# Reading a minibinder interface on a heme-binding protein

A leucine sits on a helix of our target, a heme-binding protein from Pseudomonadota, and the starting binder gathers phenylalanine and alanine side chains around it. Nearby lie more leucines, a loop and a polar rim.

Target sequence: MIQRNENGMPMKYSDRFTLADARQVARAAEEEALRHDWPMVIAVVDSGGHLVLQQRLDGAQLGSHEVARQKAETAVRFRRPTRVFEDALTQGGLHLRLLGMTNLVPLDGGIPLIRDGAVVGAIGVSGMRSDQDAQVAQAGADALPATAAQSEPESESRGGR

Starting minibinder, 69 residues: SNYDYSKNPEAFKRLLDFLKSVKEYVKAQGGFSKEIMRFANRVFYHIARNMGLDPSYEDFEELFYKVMS

Here is the predicted structure of the unmutated complex.
Amino acid sequence: MIQRNENGMPMKYSDRFTLADARQVARAAEEEALRHDWPMVIAVVDSGGHLVLQQRLDGAQLGSHEVARQKAETAVRFRRPTRVFEDALTQGGLHLRLLGMTNLVPLDGGIPLIRDGAVVGAIGVSGMRSDQDAQVAQAGADALPATAAQSEPESESRGGR
Amino acid sequence: SNYDYSKNPEAFKRLLDFLKSVKEYVKAQGGFSKEIMRFANRVFYHIARNMGLDPSYEDFEELFYKVMS
């Protein structure tokens, strides 16, 4: 039995982002942070920007909770690493208007999670320098499984068995 | 509680020039809310560290609001 949306069309599981996916991403990010003894917060959001998983490593600053989540939300909303906004902001001038955008955090450490060319979620990391935050976020993003961690549903596309 | 910015005078000059340009932008916009100023303080703390300076958050905050005043 294939799950279907309200129009009767099959949902492709390769487009879904699951808790199992988020756990794999977060685990890899946590391992990288622990390897360096970096006290950080790691946040993973789905393609709608809704929080799926958040972890605070011991010692992380309280402000890192919100910033990590906001980096992930920024990355998925704008479909880009948040580094591009930090680079722009550092140039000054008209780029300073980024400070007035309440749903954008212009600091590196947010990275979209991409599967088959589609943004399925994002990871955001905060707690250290923004380049260190990004290093941990990238380690997490690199661990995103090529297919959703749950079994692929039967659909119009025909995958291997 | 008093980070010595003179340890890296080139980076400190770049930071001051940048913050002064922010002050001019804020003035041109008619001011920023307290919420946006707190956010800018947090963001620019990280920018200062990326320039090679190493203030505590409290030392940077003192500098930030002194420049913006």
């Amino acid at each position: 039995m294939i799950q279907r949306n309200e129009n009767g069309m099959p949902m492709k599981y390769s487009d879904r982002f699951t808790l199992a996916d988020a756990r794999q991403v977060a685990r890899a990010a946590e391992e990288e942070a622990l390897r360096h003894d970096w006290p950080m917060v790691i946040a993973v959001v789905d393609s709608g920007g809704h929080l799926v998983l958040q972890q605070r490593l011991d010692g992380a600053q309280l402000g890192s909770h919100e910033v990590a989540r906001q980096k992930a939300e920024t990355a998925v909303r704008f479909r880009r690493p948040t580094r591009v906004f930090e680079d722009a902001l550092t140039q000054g001038g008209l780029h300073l208007r980024l400070l007035g955008m309440t749903n954008l955090v212009p600091l590196d450490g947010g990275i979209p999670l991409i599967r088959d060319g589609a943004v399925v979620g994002a990871i955001g990391v905060s707690g250290m320098r923004s380049d260190q935050d990004a290093q941990v976020a990238q380690a997490g993003a690199d661990a995103l499984p090529a297919t959703a961690a749950q079994s692929e549903p039967e659909s119009e596309s025909r995958g291997g068995r | 509680s008093n980070y010595d910015y003179s340890k890296n005078p080139e980076a400190f000059k770049r930071l001051l020039d940048f913050l002064k340009s922010v002050k001019e932008y804020v003035k041109a916009q008619g001011g920023f809310s307290k919420e946006i100023m707190r956010f800018a303080n947090r963001v620019f703390y990280h920018i200062a560290r990326n320039m090679g300076l190493d203030p505590s958050y409290e030392d940077f905050e003192e500098l930030f609001y002194k420049v913006m005043s």

Nobody has measured binding here, so every structure and outcome below is a computed prediction. Each step edits the binder and compares the variant with the running best, initially the starting design.

## 1. F39L

Binder F39, on helix 2, rests against V105 and P106 in the target's loop. Our calculations indicate that F39L disfavors complex formation. The variant has no reliable pose, so we can only infer that leucine fits this spot less well than a flat ring.

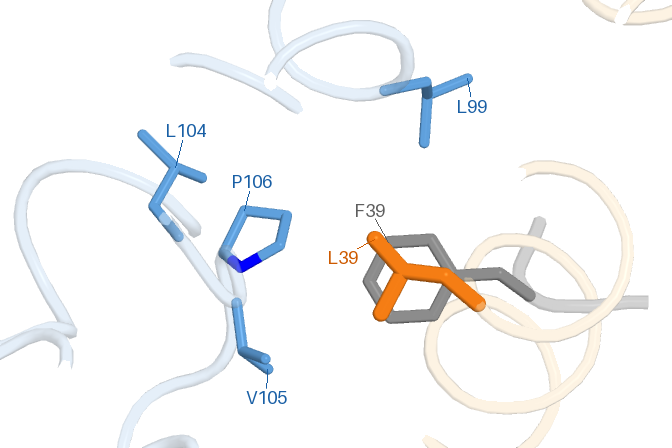
F39L near target L99, L104, V105 and P106, with the old side chain gray, the new one orange and target residues blue. These views use one predicted model apiece and draw its polar contacts as dashes; the description keeps to bonds found in a majority of the models.

## 2. F44D

Binder F44, also on helix 2, touches target L89 and L99, the leucine we began with. Note that F44D greatly weakens predicted affinity. No dependable complex emerges, probably because burying a carboxylate among leucines strips away its water and offers no partner in return.

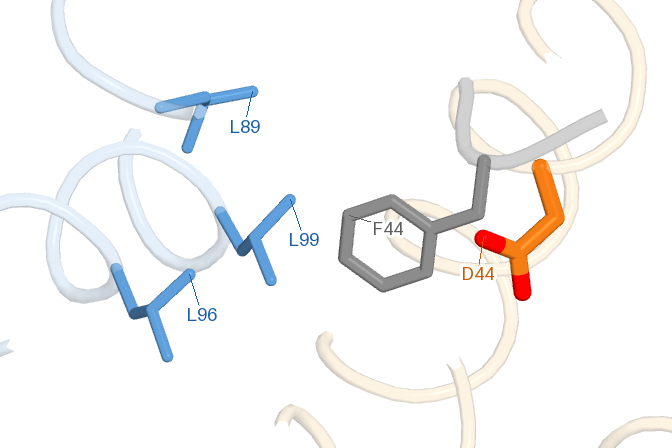
F44D beside target L89, L96 and L99.

## 3. R42M

Binder R42, on helix 2, only grazes target V67. What R42M does to predicted binding is strengthen it, and the edit is carried forward. M42 packs against target V67 and L107, although binder Y25 loses its hydrogen bond to the backbone of target R97. A flexible, uncharged chain likely suits this nonpolar patch better than arginine.

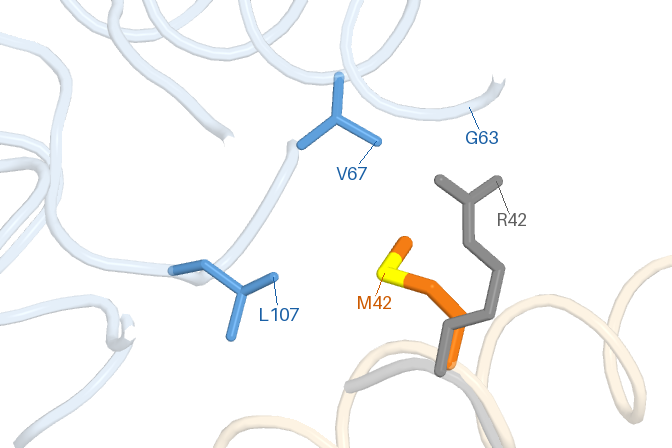
R42M with target G63, V67 and L107.

## 4. R49G

Binder R49, on helix 2, lies against target R129, a like charge. With R49G, modelled affinity falls sharply, and the binder cannot be placed with confidence. Any relief from repulsion may be outweighed by lost packing and by glycine's tendency to loosen a helix.

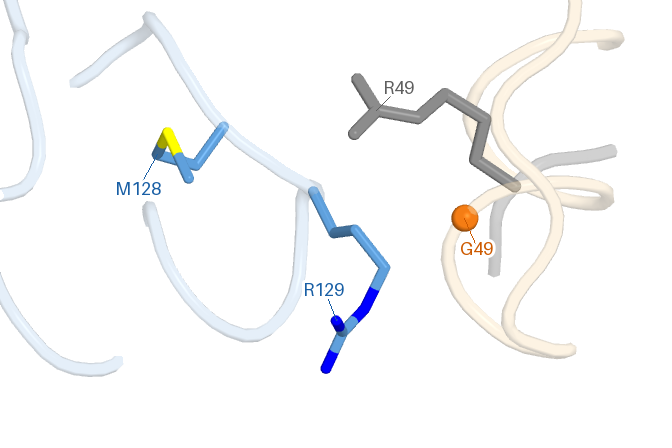
R49G laid onto the earlier design's pose, near target M128 and R129.

## 5. Y25K

Binder Y25, on helix 1, leans on target L96 and R97. Our calculations indicate that Y25K strongly disfavors complex formation. The pose is uncertain, but lysine plausibly gives up the ring's broad packing surface while bringing positive charge toward the target's arginine.

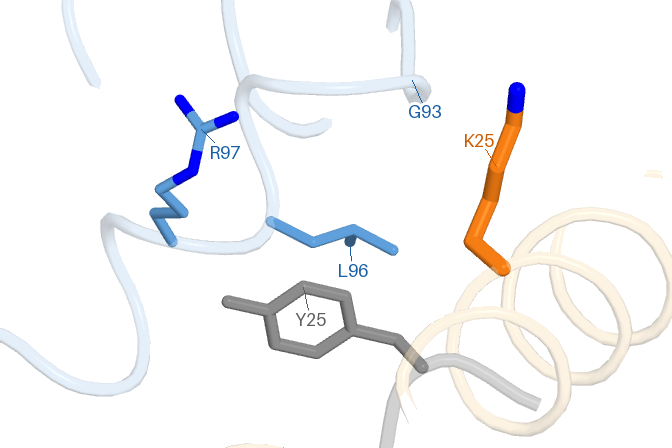
Y25K near target G93, L96 and R97.

## 6. Y25K+H46N

Binder Y25 touches target L96 and R97, while H46, on helix 2, touches target L107. Note that Y25K+H46N greatly weakens expected affinity, again without a trustworthy pose. Since Y25K is already costly alone, we learn little about asparagine at position 46.

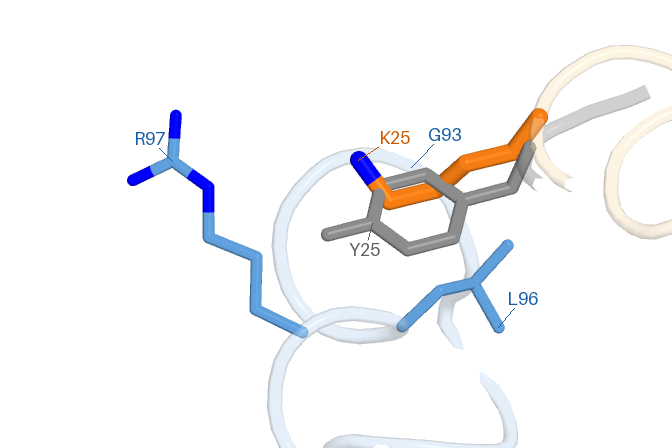
The Y25K edit of this pair, with target G93, L96 and R97.

## 7. F39I+F44Y

Binder F39 covers target V105 and P106, and F44 covers target L89 and L99. What F39I+F44Y does to computed binding is weaken it severely. No clear pose results. Losing the ring at 39 or putting a hydroxyl among leucines at 44 could each be responsible.

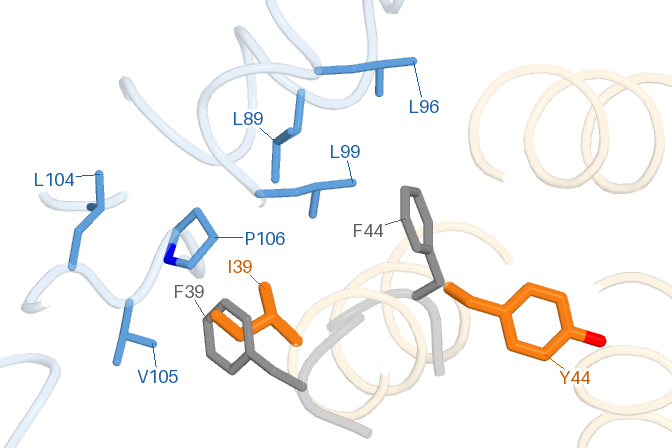
F39I+F44Y among target L89, L96, L99, L104, V105 and P106.

## 8. Y25Q+R49V

Binder Y25 meets target L96 and R97, and binder R49 meets target R129. With Y25Q+R49V, predicted affinity falls steeply, and the binder's placement is unresolved. Both positions have proved sensitive alone, so the missing ring and valine's modest helix propensity may both contribute.

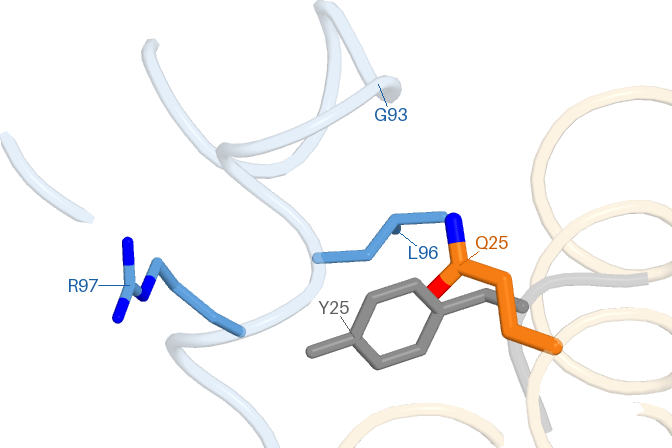
Y25Q laid onto the earlier design's pose, beside target G93, L96 and R97.

## 9. F39H

Binder F39 makes nonpolar contact with target V105 and P106. Our calculations indicate that F39H strongly favors complex formation, and it joins R42M in the running best.

H39 hydrogen-bonds to the backbone of target M101 and L104 and packs against T102. Its neighbors engage too: binder E35 gains packing and a hydrogen bond with target T102, and binder I36 reaches target G100. In exchange, binder M42 leaves target L107, and binder F44 and I47 leave target L89.

Loops often expose backbone groups that a helix would satisfy internally. Histidine probably succeeds because it keeps a flat ring while adding nitrogens that can pair with those groups, which phenylalanine, leucine and isoleucine side chains cannot do.

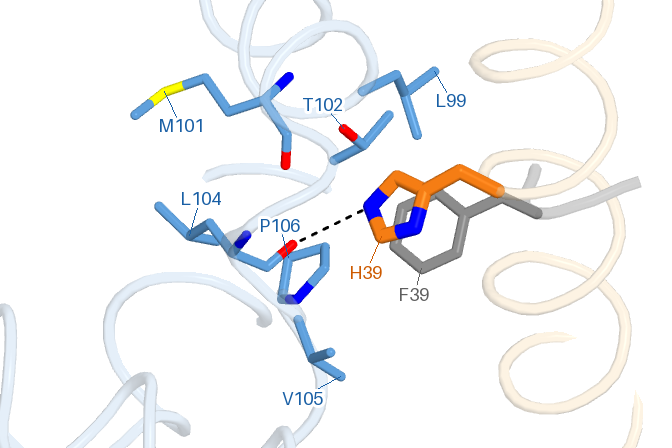
F39H with target L99, M101, T102, L104, V105 and P106.

## 10. V22I

Binder V22, on helix 1, touches target L96. Note that V22I weakens predicted affinity. I22 reaches both target L96 and L99, and binder F44 regains target L89, but binder F32 loses target L99. The contacts alone do not explain the result; the extra methyl group may crowd its neighbors.

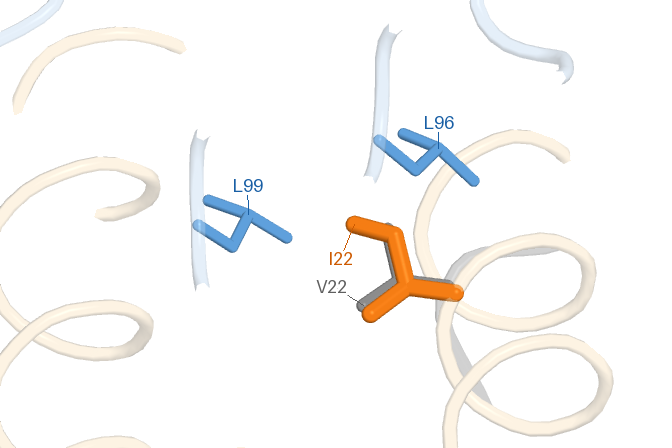
V22I against target L96 and L99.

## 11. F32S+F44L

Binder F32, in the loop between helices 1 and 2, shares target L99 with binder F44. What F32S+F44L does to modelled binding is leave it about as is, so the pair is not adopted. S32 makes no lasting contact, while L44 keeps target L99. Binder V22 and A40 also reach that leucine, and binder F18 reaches target L89, a repacking that may offset the lost rings.

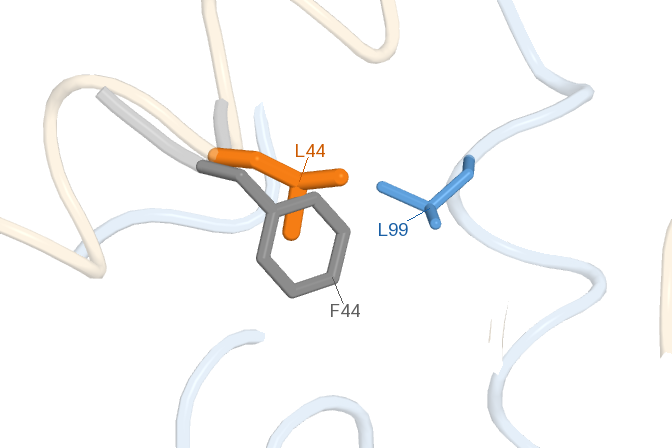
The F44L edit beside target L99.

## 12. V22I+H46F

Binder V22 contacts target L96, and binder H46 contacts target L107. With V22I+H46F, computed affinity falls. I22 adds target L99 and F46 adds target V67, but among other shifts, binder F18, F32 and E35 lose packing on target L96, L99 and T102, respectively. V22I is unfavorable alone, so we cannot blame H46F.

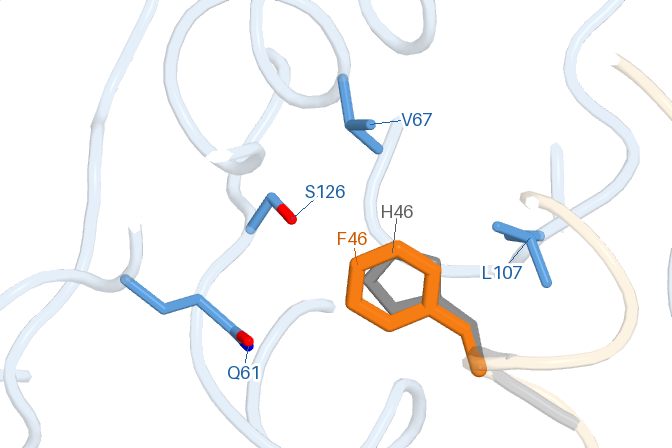
H46F near target Q61, V67, L107 and S126.

## 13. E35S+F44V

Binder E35, on helix 2, packs against and hydrogen-bonds to target T102, while binder F44 touches target L99. Our calculations indicate that E35S+F44V disfavors complex formation. V44 keeps its leucine contact, but S35 has no steady partner, and binder F18 and V22 slip off target T90 and L96. Serine may be too short to reach the loop, though the smaller valine could matter too.

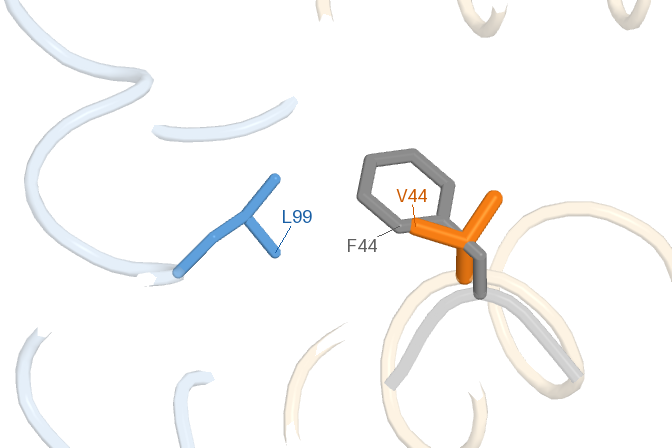
F44V next to target L99.

## 14. I36Q+F44L

Binder I36, on helix 2, lies against target G100 and T102, and binder F44 against target L99. Note that I36Q+F44L improves predicted affinity, and both edits enter the running best.

Q36 packs against target G100 and hydrogen-bonds to its backbone, while L44 holds target L99. Binder F18, V22 and F32 gain target L89, L99 and G100, respectively. Another backbone hydrogen bond is an attractive explanation, but neither edit is tested alone, so the credit belongs to the pair.

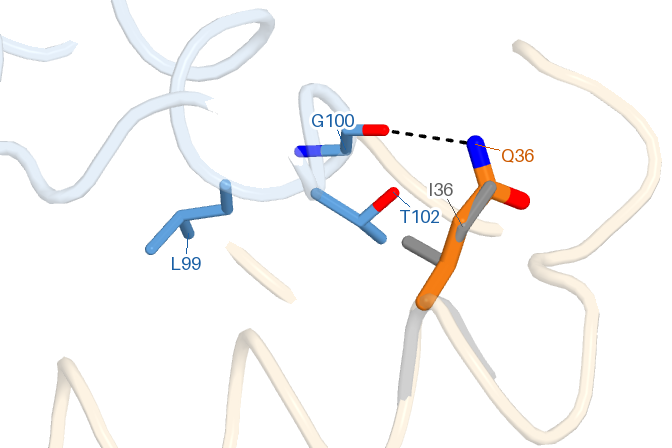
I36Q with target L99, G100 and T102.

## 15. L44Y

Binder L44 now sits against target L99. What L44Y does to expected binding is weaken it greatly. Y44 touches target L89 as well as L99, but binder F18 loses target L89 and L96, and binder V43 loses target L107. Since phenylalanine fits here in earlier designs, tyrosine's hydroxyl is the likely problem, through either bulk or polarity.

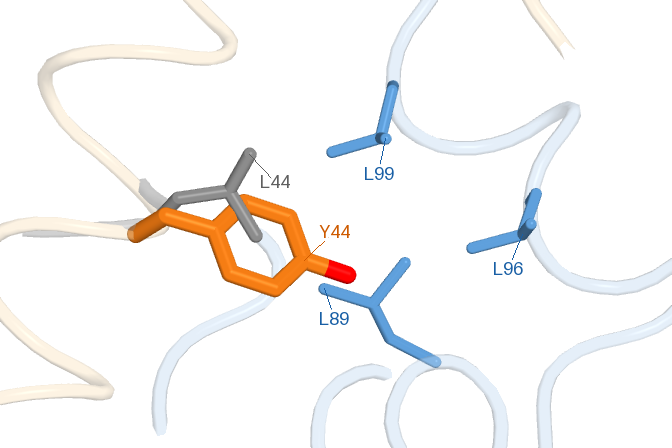
L44Y among target L89, L96 and L99.

## 16. V22T

Binder V22 now spans target L96 and L99. With V22T, predicted affinity holds roughly steady, and valine stays. T22 keeps only target L99, while binder R49 gains a hydrogen bond to target Q61. Threonine has nearly valine's shape, so its advantage over isoleucine suggests that size matters more here than hydrophobicity.

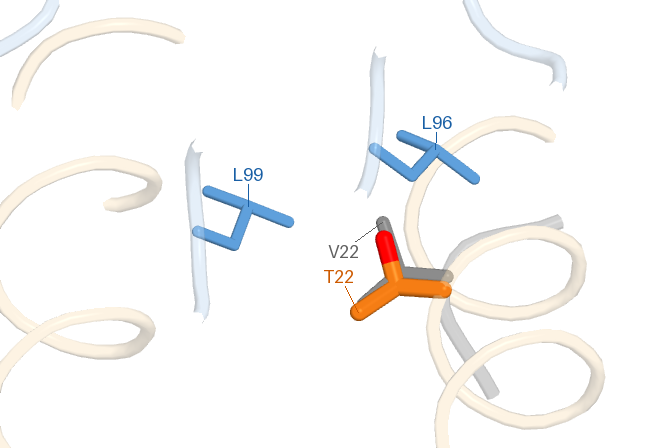
V22T beside target L96 and L99.

## 17. F32A+E35F

Binder F32 touches target L99 and G100, and binder E35 hydrogen-bonds to target T102. Our calculations indicate that F32A+E35F disfavors complex formation. A32 has no stable contact, and F35 touches the threonine without bonding to it. Binder Q36 and H39 also lose some packing, so the pair probably loosens the hold on the target's loop.

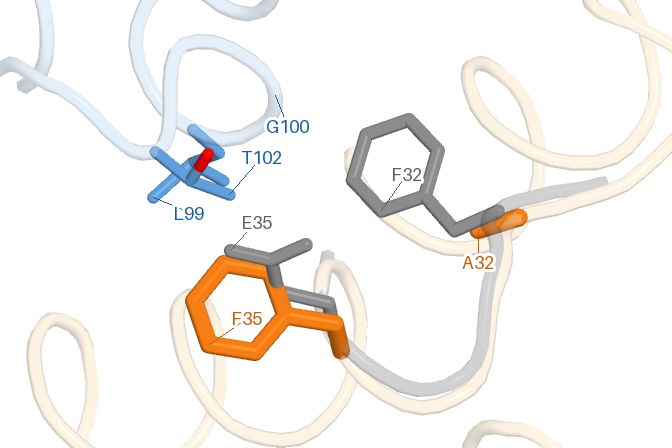
F32A+E35F near target L99, G100 and T102.

## 18. V22R+I47M

Binder V22 contacts target L96 and L99, while I47, on helix 2, contacts target E86, L89 and L107. Note that V22R+I47M greatly weakens modelled affinity. R22 keeps both leucines and hydrogen-bonds to the backbone of target L89, the only residue M47 still touches. Binder F18 loses target L89 and L96, and binder H39 loses target L99. Crowding by arginine, poorer packing by methionine or both may outweigh the new bond.

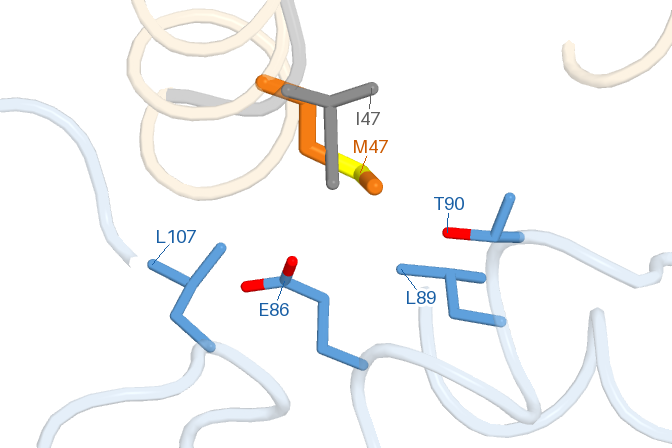
I47M with target E86, L89, T90 and L107.

## 19. V43Y+H46Y

On helix 2, binder V43 nestles against target L99, P106 and L107, and binder H46 shares the last of these. With V43Y+H46Y, predicted affinity falls sharply. The tyrosines keep those contacts, and Y43 adds target V105. However, hydrogen bonds vanish between binder E35 and target T102 and between binder H39 and the backbone of target M101. The larger rings may wedge the helix away from the loop.

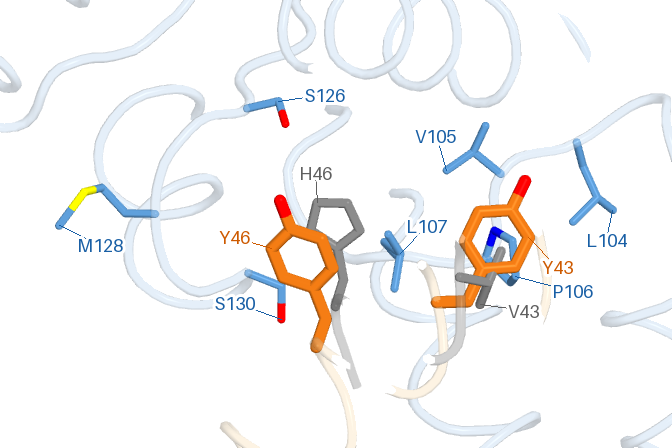
V43Y+H46Y near target L104, V105, P106, L107, S126, M128 and S130.

## What this target wants from a binder

The best design overall is that of step 14, carrying I36Q+F39H+R42M+F44L. It is predicted to bind far better than the start, with a confidently modelled interface.

Final sequence: SNYDYSKNPEAFKRLLDFLKSVKEYVKAQGGFSKEQMRHANMVLYHIARNMGLDPSYEDFEELFYKVMS

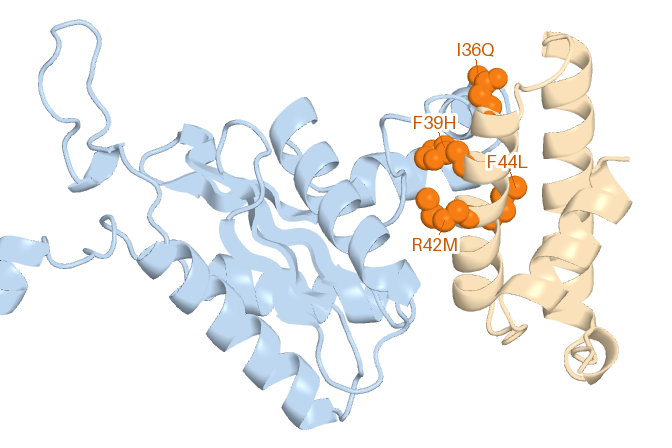
The whole final complex, with the target pale blue, the binder pale orange and side chains that differ from the start as orange spheres.

The predictions favor polar side chains facing the target's loop. The clearest case is binder H39, whose ring bonds to the backbone of target M101 and L104. Binder E35 and Q36 extend this network to target T102 and G100, though they are tested only in paired edits. At the rim, the unedited binder N50 bonds to target E86 and S130.

Over target L89, L96 and L99, the predictions favor closely fitted, largely nonpolar packing: a ring at binder position 25, a valine-sized residue at 22, and leucine or phenylalanine at 44, supported by binder F18, F32, V43 and I47. Methionine is preferred to arginine at binder position 42, facing target V67.

They disfavor aspartate or tyrosine at binder position 44, leucine at 39, lysine at 25, glycine at 49, extra bulk at 22, and tyrosines together at 43 and 46. In these models, an added contact is often a poor bargain when neighboring side chains lose theirs.